The target was the modifier of suppressor tRNAs from Tegunavirus.

Target sequence: MFNREDIVSVVLTQDEFEDILYNPSLTIVQKENTLPGFHLTSLYVYDSPESKKVSYSVYREITVDGAHYYKVR

Starting nanobody sequence, numbered sequentially: EVQLVESGGGLVQPGGSLRLSCTASGMIDNIQAIGWYRQAPGNQRELAATIRRGDRLKYADSVKGRFTISRDKNTVYLQMNSLKPEDTAVYYCHLARKDWEGEILHYWGQGTQVTVSS

The two are predicted to dock like this:
């Protein structure tokens, strides 16, 4: 589903995604988007609790073909 | 709502061993991760070892091969072998659970002191 060549992205392992998801020291906003055959979890990571600017984001995309993890700056 | 009680800390000589225990109680459904963080004086709290959903283990590089994390129901253990002075820290039990809305909630124990010194 995600297909944007001009967006810088890096493939992650499940462990790398979970290192971020479960890190209690990070300021994260989590969003879920679910459609038939598609589930996207988005983590927006901020520079600090006071920041209004996202530093980077990471994603878990689950489709019929399996789970894919990636980071976008 | 979630309580974590640690035990097993103490003073030990370099090369020695300690076994930490943490028992979780209260609202402990949907556990996503349970394990141990540590904080040495003047440092930020850092991951030592954790058990994630699906029984996937994660260790800090500094403890790999020396520490072993394990779980029996609601009790998690950290076997610490070949202890070094650099392992001196307060060790905190940590639990991450998912609430009904899907958010990750973090819980901490009060900490147990581990001191590795001659």
């Amino acid at each position: 589903m995600f297909n944007r060549e001009d967006i810088v992205s890096v493939v992650l392992t499940q462990d790398e995604f979970e290192d971020i998801l479960y890190n209690p020291s990070l300021t994260i906003v989590q969003k879920e988007n679910t459609l038939p055959g598609f589930h996207l979890t988005s983590l927006y990571v901020y520079d600090s609790p006071e920041s209004k600017k996202v530093s980077y984001s990471v994603y878990r995309e689950i489709t019929v073909d399996g789970a894919h993890y990636y980071k976008v700056r | 709502e979630v309580q974590l009680v640690e035990s097993g800390g103490g003073l030990v000589q370099p090369g020695g061993s300690l076994r930490l225990s943490c028992t979780a109680s209260g609202m402990i459904d949907n556990i996503q991760a349970i394990g141990w963080y540590r904080q040495a004086p003047g440092n930020q709290r850092e991951l030592a070892a954790t058990i994630r959903r699906g029984d996937r283990l994660k260790y800090a590089d500094s403890v790999k091969g020396r520490f072993t994390i394990s779980r029996d129901k609601n009790t998690v253990y950290l076997q610490m072998n070949s202890l070094k002075p650099e392992d001196t820290a307060v060790y905190y039990c940590h639990l991450a659970r998912k609430d009904w809305e899907g958010e990750i909630l973090h819980y901490w124990g009060q900490g147990t002191q581990v001191t590795v010194s001659s």

All structures and changes in binding were predicted computationally, and none was confirmed by measurement.

## Mutant 1: R52L and H106M

Binder R52, in CDR2, formed a salt bridge with target D19, hydrogen-bonded to the D15 backbone and lay against E18, D19 and Y22. Binder H106, in CDR3, contacted target Y22 and P24. For R52L with H106M, the model indicated greatly impaired binding, and the starting design remained the running best. No reliable pose emerged, and the loss could not be assigned to either mutation.

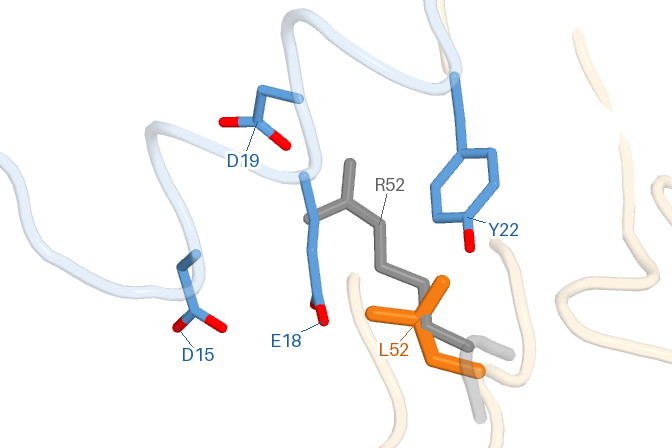
R52L near target D15, E18, D19 and Y22, with the old side chain gray, the new one orange and target residues blue. These views use one predicted model apiece and draw its polar contacts as dashes; the text goes by what most predictions agree on, which may be fewer bonds.

## Mutant 2: R52Q and R56V

R52Q was paired with R56V, which replaced a CDR2 arginine that touched target Q14 and formed salt bridges with D15 and E18. Introduced into the running best, the pair produced a large predicted loss in binding and was dropped. The binder could not be placed with confidence, possibly because two positive charges facing an acidic helix were removed together.

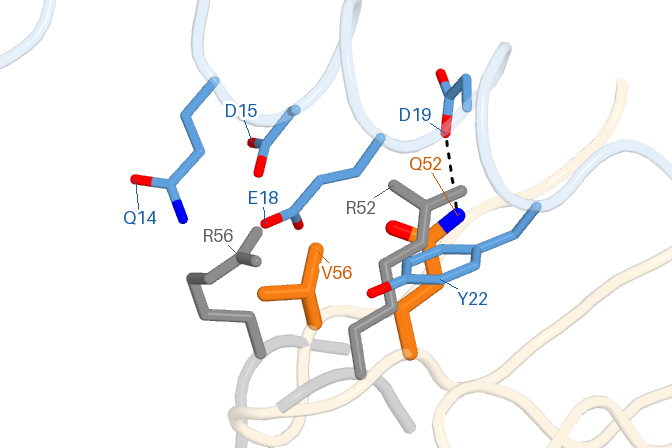
R52Q and R56V with target Q14, D15, E18, D19 and Y22.

## Mutant 3: I104L

Binder I104, in CDR3, rested against target L21 and Y22. For the I104L mutant, computed affinity held steady, and isoleucine was retained. Leucine made the same nonpolar contacts, although the hydrogen bonds from binder Q32 to target Y22 and from binder R52 to the target D15 backbone disappeared.

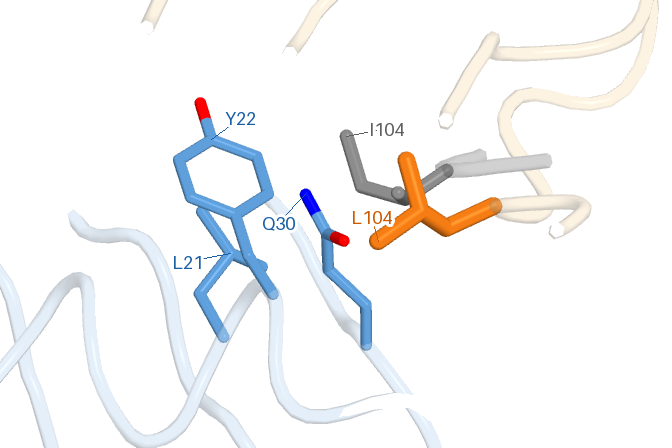
I104L with target L21, Y22 and Q30.

## Mutant 4: R52F

R52F put an aromatic ring in place of the arginine that contacted target D15, E18, D19 and Y22. Affinity was estimated to be higher than that of the starting design, and this mutant became the running best.

F52 packed against target Y22, while binder A33 ceased to do so. Binder R56 left target Q14, settled against D15, hydrogen-bonded to its backbone and gained a salt bridge with D19. R56 thus appeared to take over the polar role of R52, leaving phenylalanine to offer the tyrosine a nonpolar surface.

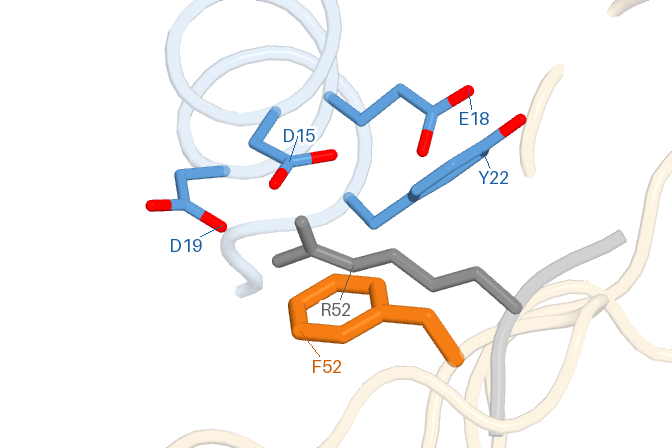
R52F with target D15, E18, D19 and Y22.

## Mutant 5: K58H

Binder K58, in CDR2, lay against target D19 and formed a salt bridge with it. Modelling of K58H indicated severely impaired binding, so lysine was kept. No dependable pose was obtained. Histidine, shorter and mostly neutral, was probably unable to replace the charge pairing.

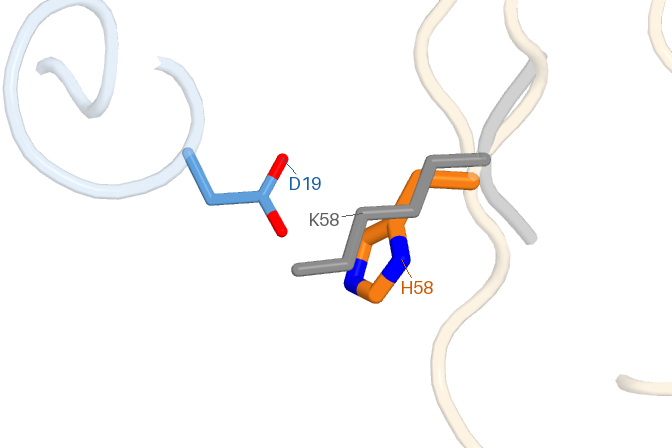
K58H with target D19.

## Mutant 6: I104L

I104L was revisited with F52 present, again altering the side chain against target L21 and Y22. In this running best, it produced a large loss in predicted binding and was discarded. Leucine still contacted both residues, but the backbone hydrogen bond from binder G102 to target Q30 was lost. Different branching may have displaced the loop, and the contrast with mutant 3 suggested that tolerance depended on the surrounding sequence.

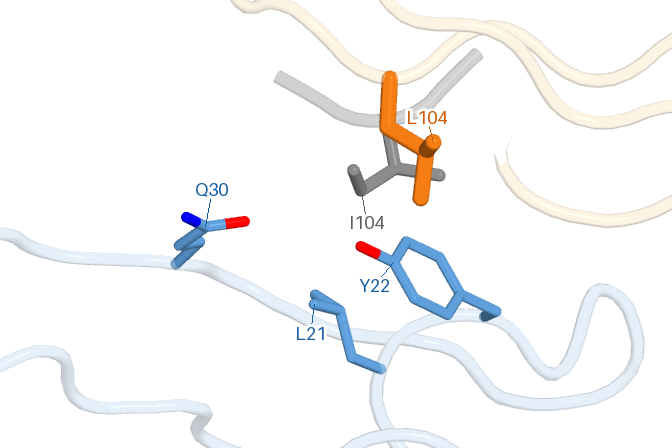
I104L beside target L21, Y22 and Q30.

## Mutant 7: F52H and E103P

Binder F52 contacted target Y22, whereas E103, in CDR3, only grazed target Q30. For the F52H and E103P mutant, modelled affinity declined sharply, and neither mutation was kept. Both new residues reproduced the old contacts and binder A33 regained its packing with Y22, but G102 lost its hydrogen bond to Q30. Either the more polar ring or proline's constraint on the backbone could have been responsible.

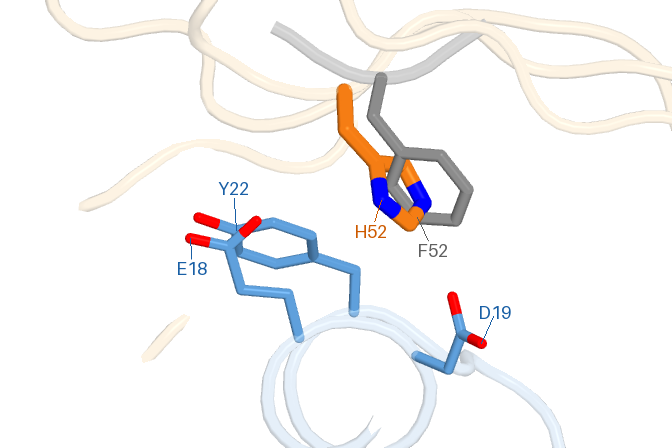
F52H with target E18, D19 and Y22.

## Mutant 8: G102S

Binder G102, in CDR3, hydrogen-bonded through its backbone to target Q30. The G102S mutant's affinity was estimated to be close to that of the running best, and glycine stayed. Serine preserved the bond, consistent with an interaction that required no side chain.

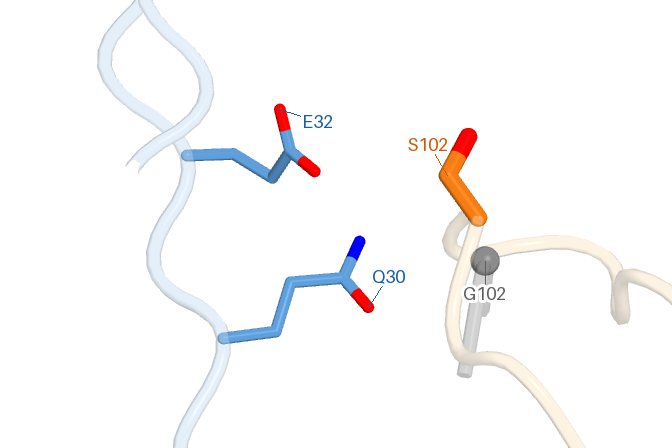
G102S with target Q30 and E32.

## Mutant 9: H94Y

Binder H94, at the base of CDR3, packed against target P24. The prediction for H94Y was strongly impaired binding, and the mutation was rejected. The complex had no trustworthy pose. The larger ring may not have fitted beside P24, which binder framework residues Y37 and W108 also contacted.

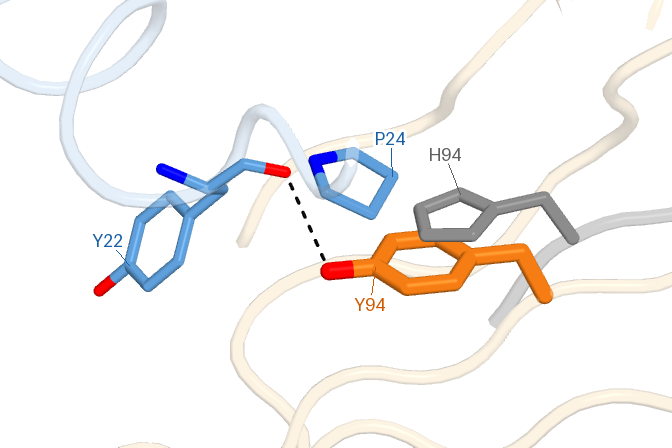
H94Y with target Y22 and P24.

## Mutant 10: H94M

H94M exchanged the same histidine on target P24 for a flexible, nonpolar side chain. Placed in the running best, it produced a large computed loss in binding and was not adopted. The pose was again uncertain. As neither tyrosine nor methionine substituted, the site probably depended on histidine's compact shape or polarity.

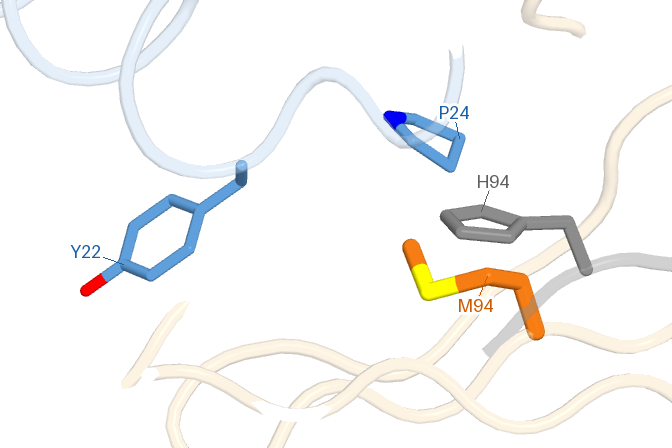
H94M with target Y22 and P24.

## Mutant 11: H106S

Binder H106 spanned target Y22 and P24. For the H106S mutant, predicted affinity fell steeply, and histidine was retained. Serine made only marginal contact with P24, binder I104 lost its packing with target L21, and G102 lost its bond to Q30. The ring therefore seemed both to cover the target and to support the rest of CDR3.

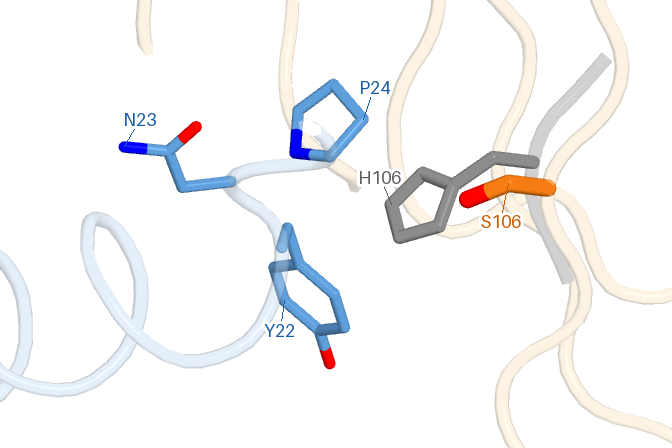
H106S with target Y22, N23 and P24.

## Mutant 12: Q32D and K98F

Binder Q32, in CDR1, lay against target Y22 and hydrogen-bonded to it, while K98, in CDR3, scarcely reached it. With Q32D and K98F, affinity was estimated to be far below that of the running best, and both were dropped. F98 packed against target L21 and Q30, and binder A33 against Y22, but D32 only brushed Y22. The added packing may have failed to offset the lost glutamine contacts, although neither mutation was tested alone.

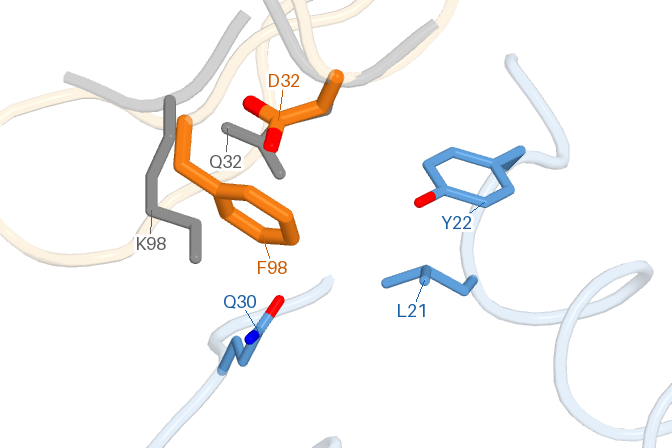
Q32D and K98F with target L21, Y22 and Q30, the old binder superposed on the new pose.

## Mutant 13: A33V and I34M

In CDR1, binder A33 made only slight contact with target Y22, and I34 had no consistent target contact. The model indicated improved binding for A33V with I34M, and both entered the running best. V33 packed against Y22, whereas M34 remained off the interface. Valine plausibly filled space beside the tyrosine, but an indirect contribution from methionine could not be excluded.

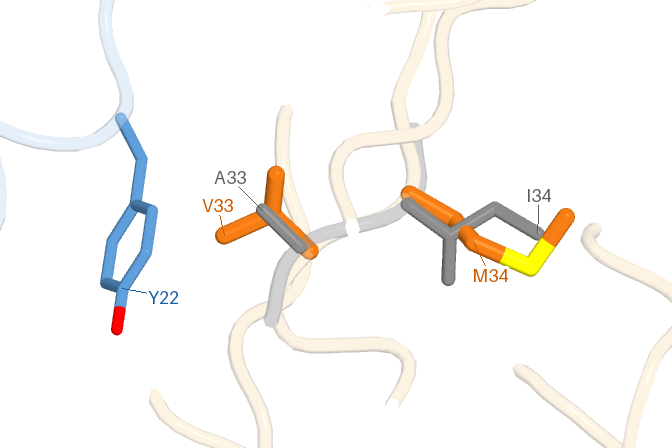
A33V and I34M with target Y22.

## Mutant 14: K58Y

K58Y replaced the lysine paired with target D19. Introduced into the running best, it produced a loss in predicted binding and was not carried forward. Tyrosine found no lasting target contact. Together with K58H, this suggested that the position needed a long, positively charged side chain.

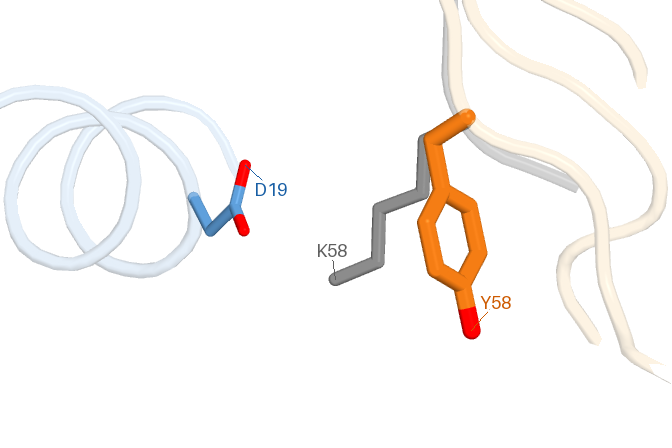
K58Y with target D19.

## Mutant 15: E103I

Binder E103 touched target Q30 only lightly. For the E103I mutant, computed affinity improved, making it the running best. I103 packed against Q30, and neighbouring I104 gained a backbone hydrogen bond to the same residue. The β-branched side chain may have favored an extended backbone beside the target strand, and removing a negative charge near target E32 may also have helped.

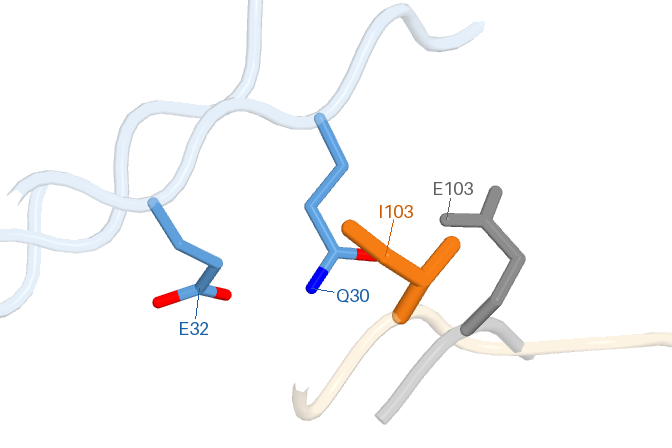
E103I with target Q30 and E32.

## Mutant 16: I28T

Binder I28, in CDR1, had no persistent contact with the target. The I28T mutant's estimated affinity was similar to that of the running best, which was left unchanged. Threonine also stayed clear of the interface, probably explaining why its polarity mattered little.

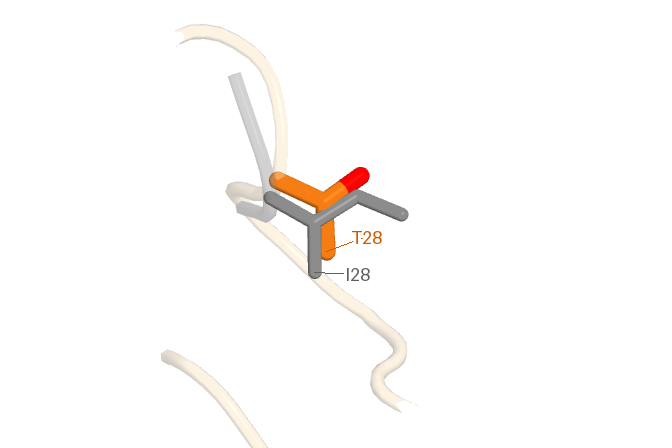
I28T, with no target residue close enough to be drawn.

## Mutant 17: L105I

Binder L105 lay between two contacting CDR3 residues but did not itself engage the target steadily. Modelling indicated essentially unaltered binding for L105I, and leucine was kept. Isoleucine likewise found no stable partner on the target.

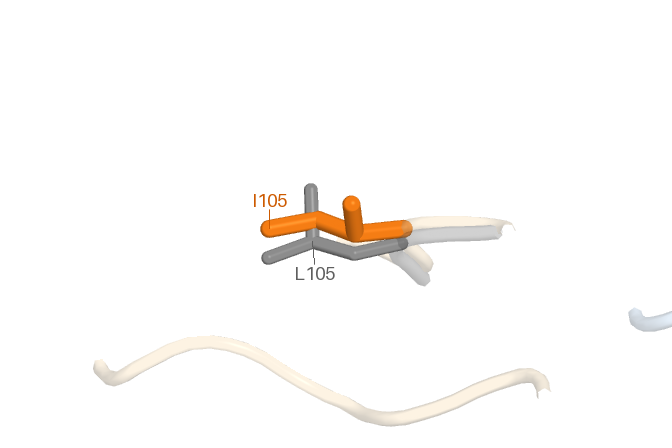
L105I, with no target residue within drawing range.

## Mutant 18: D55G

D55G removed an acidic CDR2 side chain that had no regular target contact. Added to the running best, it produced no net change in predicted binding and was not retained. Glycine gained no contact, so the charge here appeared unimportant despite the target's acidic helix.

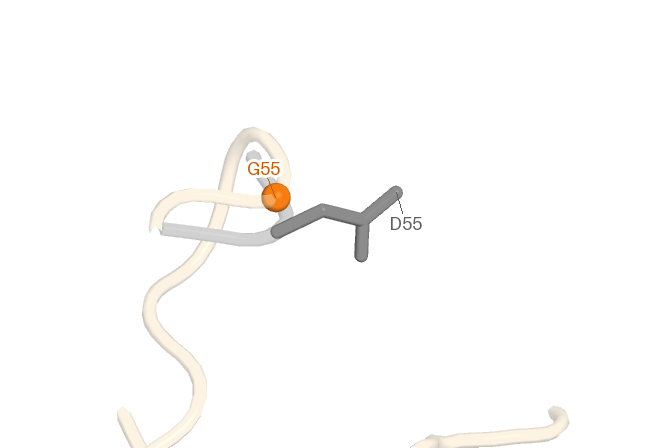
D55G, with no target residue near enough to show.

## Mutant 19: R53L and L105I

Neither binder R53, in CDR2, nor L105 contacted the target consistently. For the R53L and L105I mutant, modelled affinity declined greatly, and the pair was discarded.

The new residues also lacked steady contacts, but the pose shifted. Binder R56 exchanged its interactions with target D15 for a salt bridge with E18, binder K98 met target Q30, and the binder E101 backbone hydrogen-bonded to target K31. Because L105I alone was neutral, R53L or the combination was the likely cause, although direct contacts did not explain the shift.

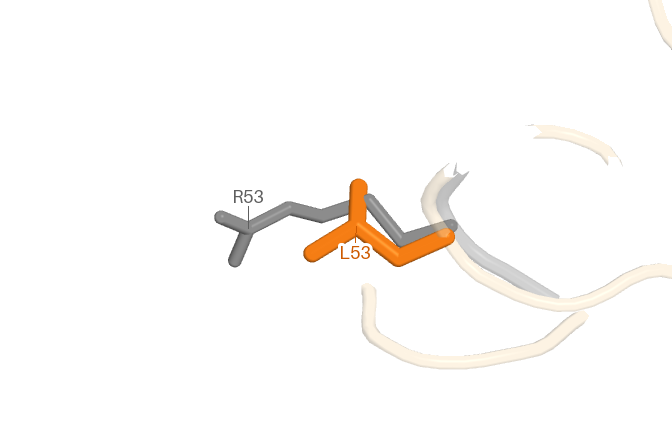
R53L, with the old binder superposed on the new pose and no target residue close enough to be drawn.

## Final design

The overall best was mutant 15, carrying A33V, I34M, R52F and E103I. It was predicted to bind far better than the starting design, with a confidently modelled interface.

Final sequence: EVQLVESGGGLVQPGGSLRLSCTASGMIDNIQVMGWYRQAPGNQRELAATIFRGDRLKYADSVKGRFTISRDKNTVYLQMNSLKPEDTAVYYCHLARKDWEGIILHYWGQGTQVTVSS

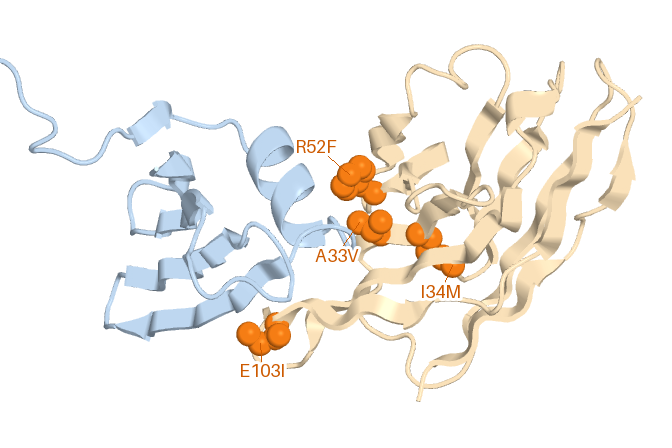
The final complex, with the target pale blue, the binder pale orange and side chains differing from the start as orange spheres.

## What the predictions favored

The predictions favored close packing around target L21, Y22 and P24. Y22 was surrounded by binder Q32, V33, F52, I104 and H106, which pointed to a hydrogen-bonding amide at 32, a nonpolar aromatic ring at 52 and probably a small branched side chain at 33. Position 104 also covered L21 and preferred isoleucine to leucine once F52 was present. Target P24 was enclosed by the rings of binder Y37, H94, H106 and W108.

At the acidic helix, target D15 and D19 were best served by long, positive side chains at binder positions 56 and 58, while the charge at 52 was dispensable when phenylalanine replaced it. At the strand, target Q30 favored isoleucine over glutamate at binder position 103, flanked by backbone hydrogen bonds from 102 and 104.

The predictions argued against replacing binder H94, H106 or K58, and against disturbing CDR3: every mutant that lost the bond between G102 and target Q30 fared much worse. Single mutations outside the interface, at 28, 55 and 105, offered no gain, and R53L with L105I indicated that residues without target contacts were not always safe to change.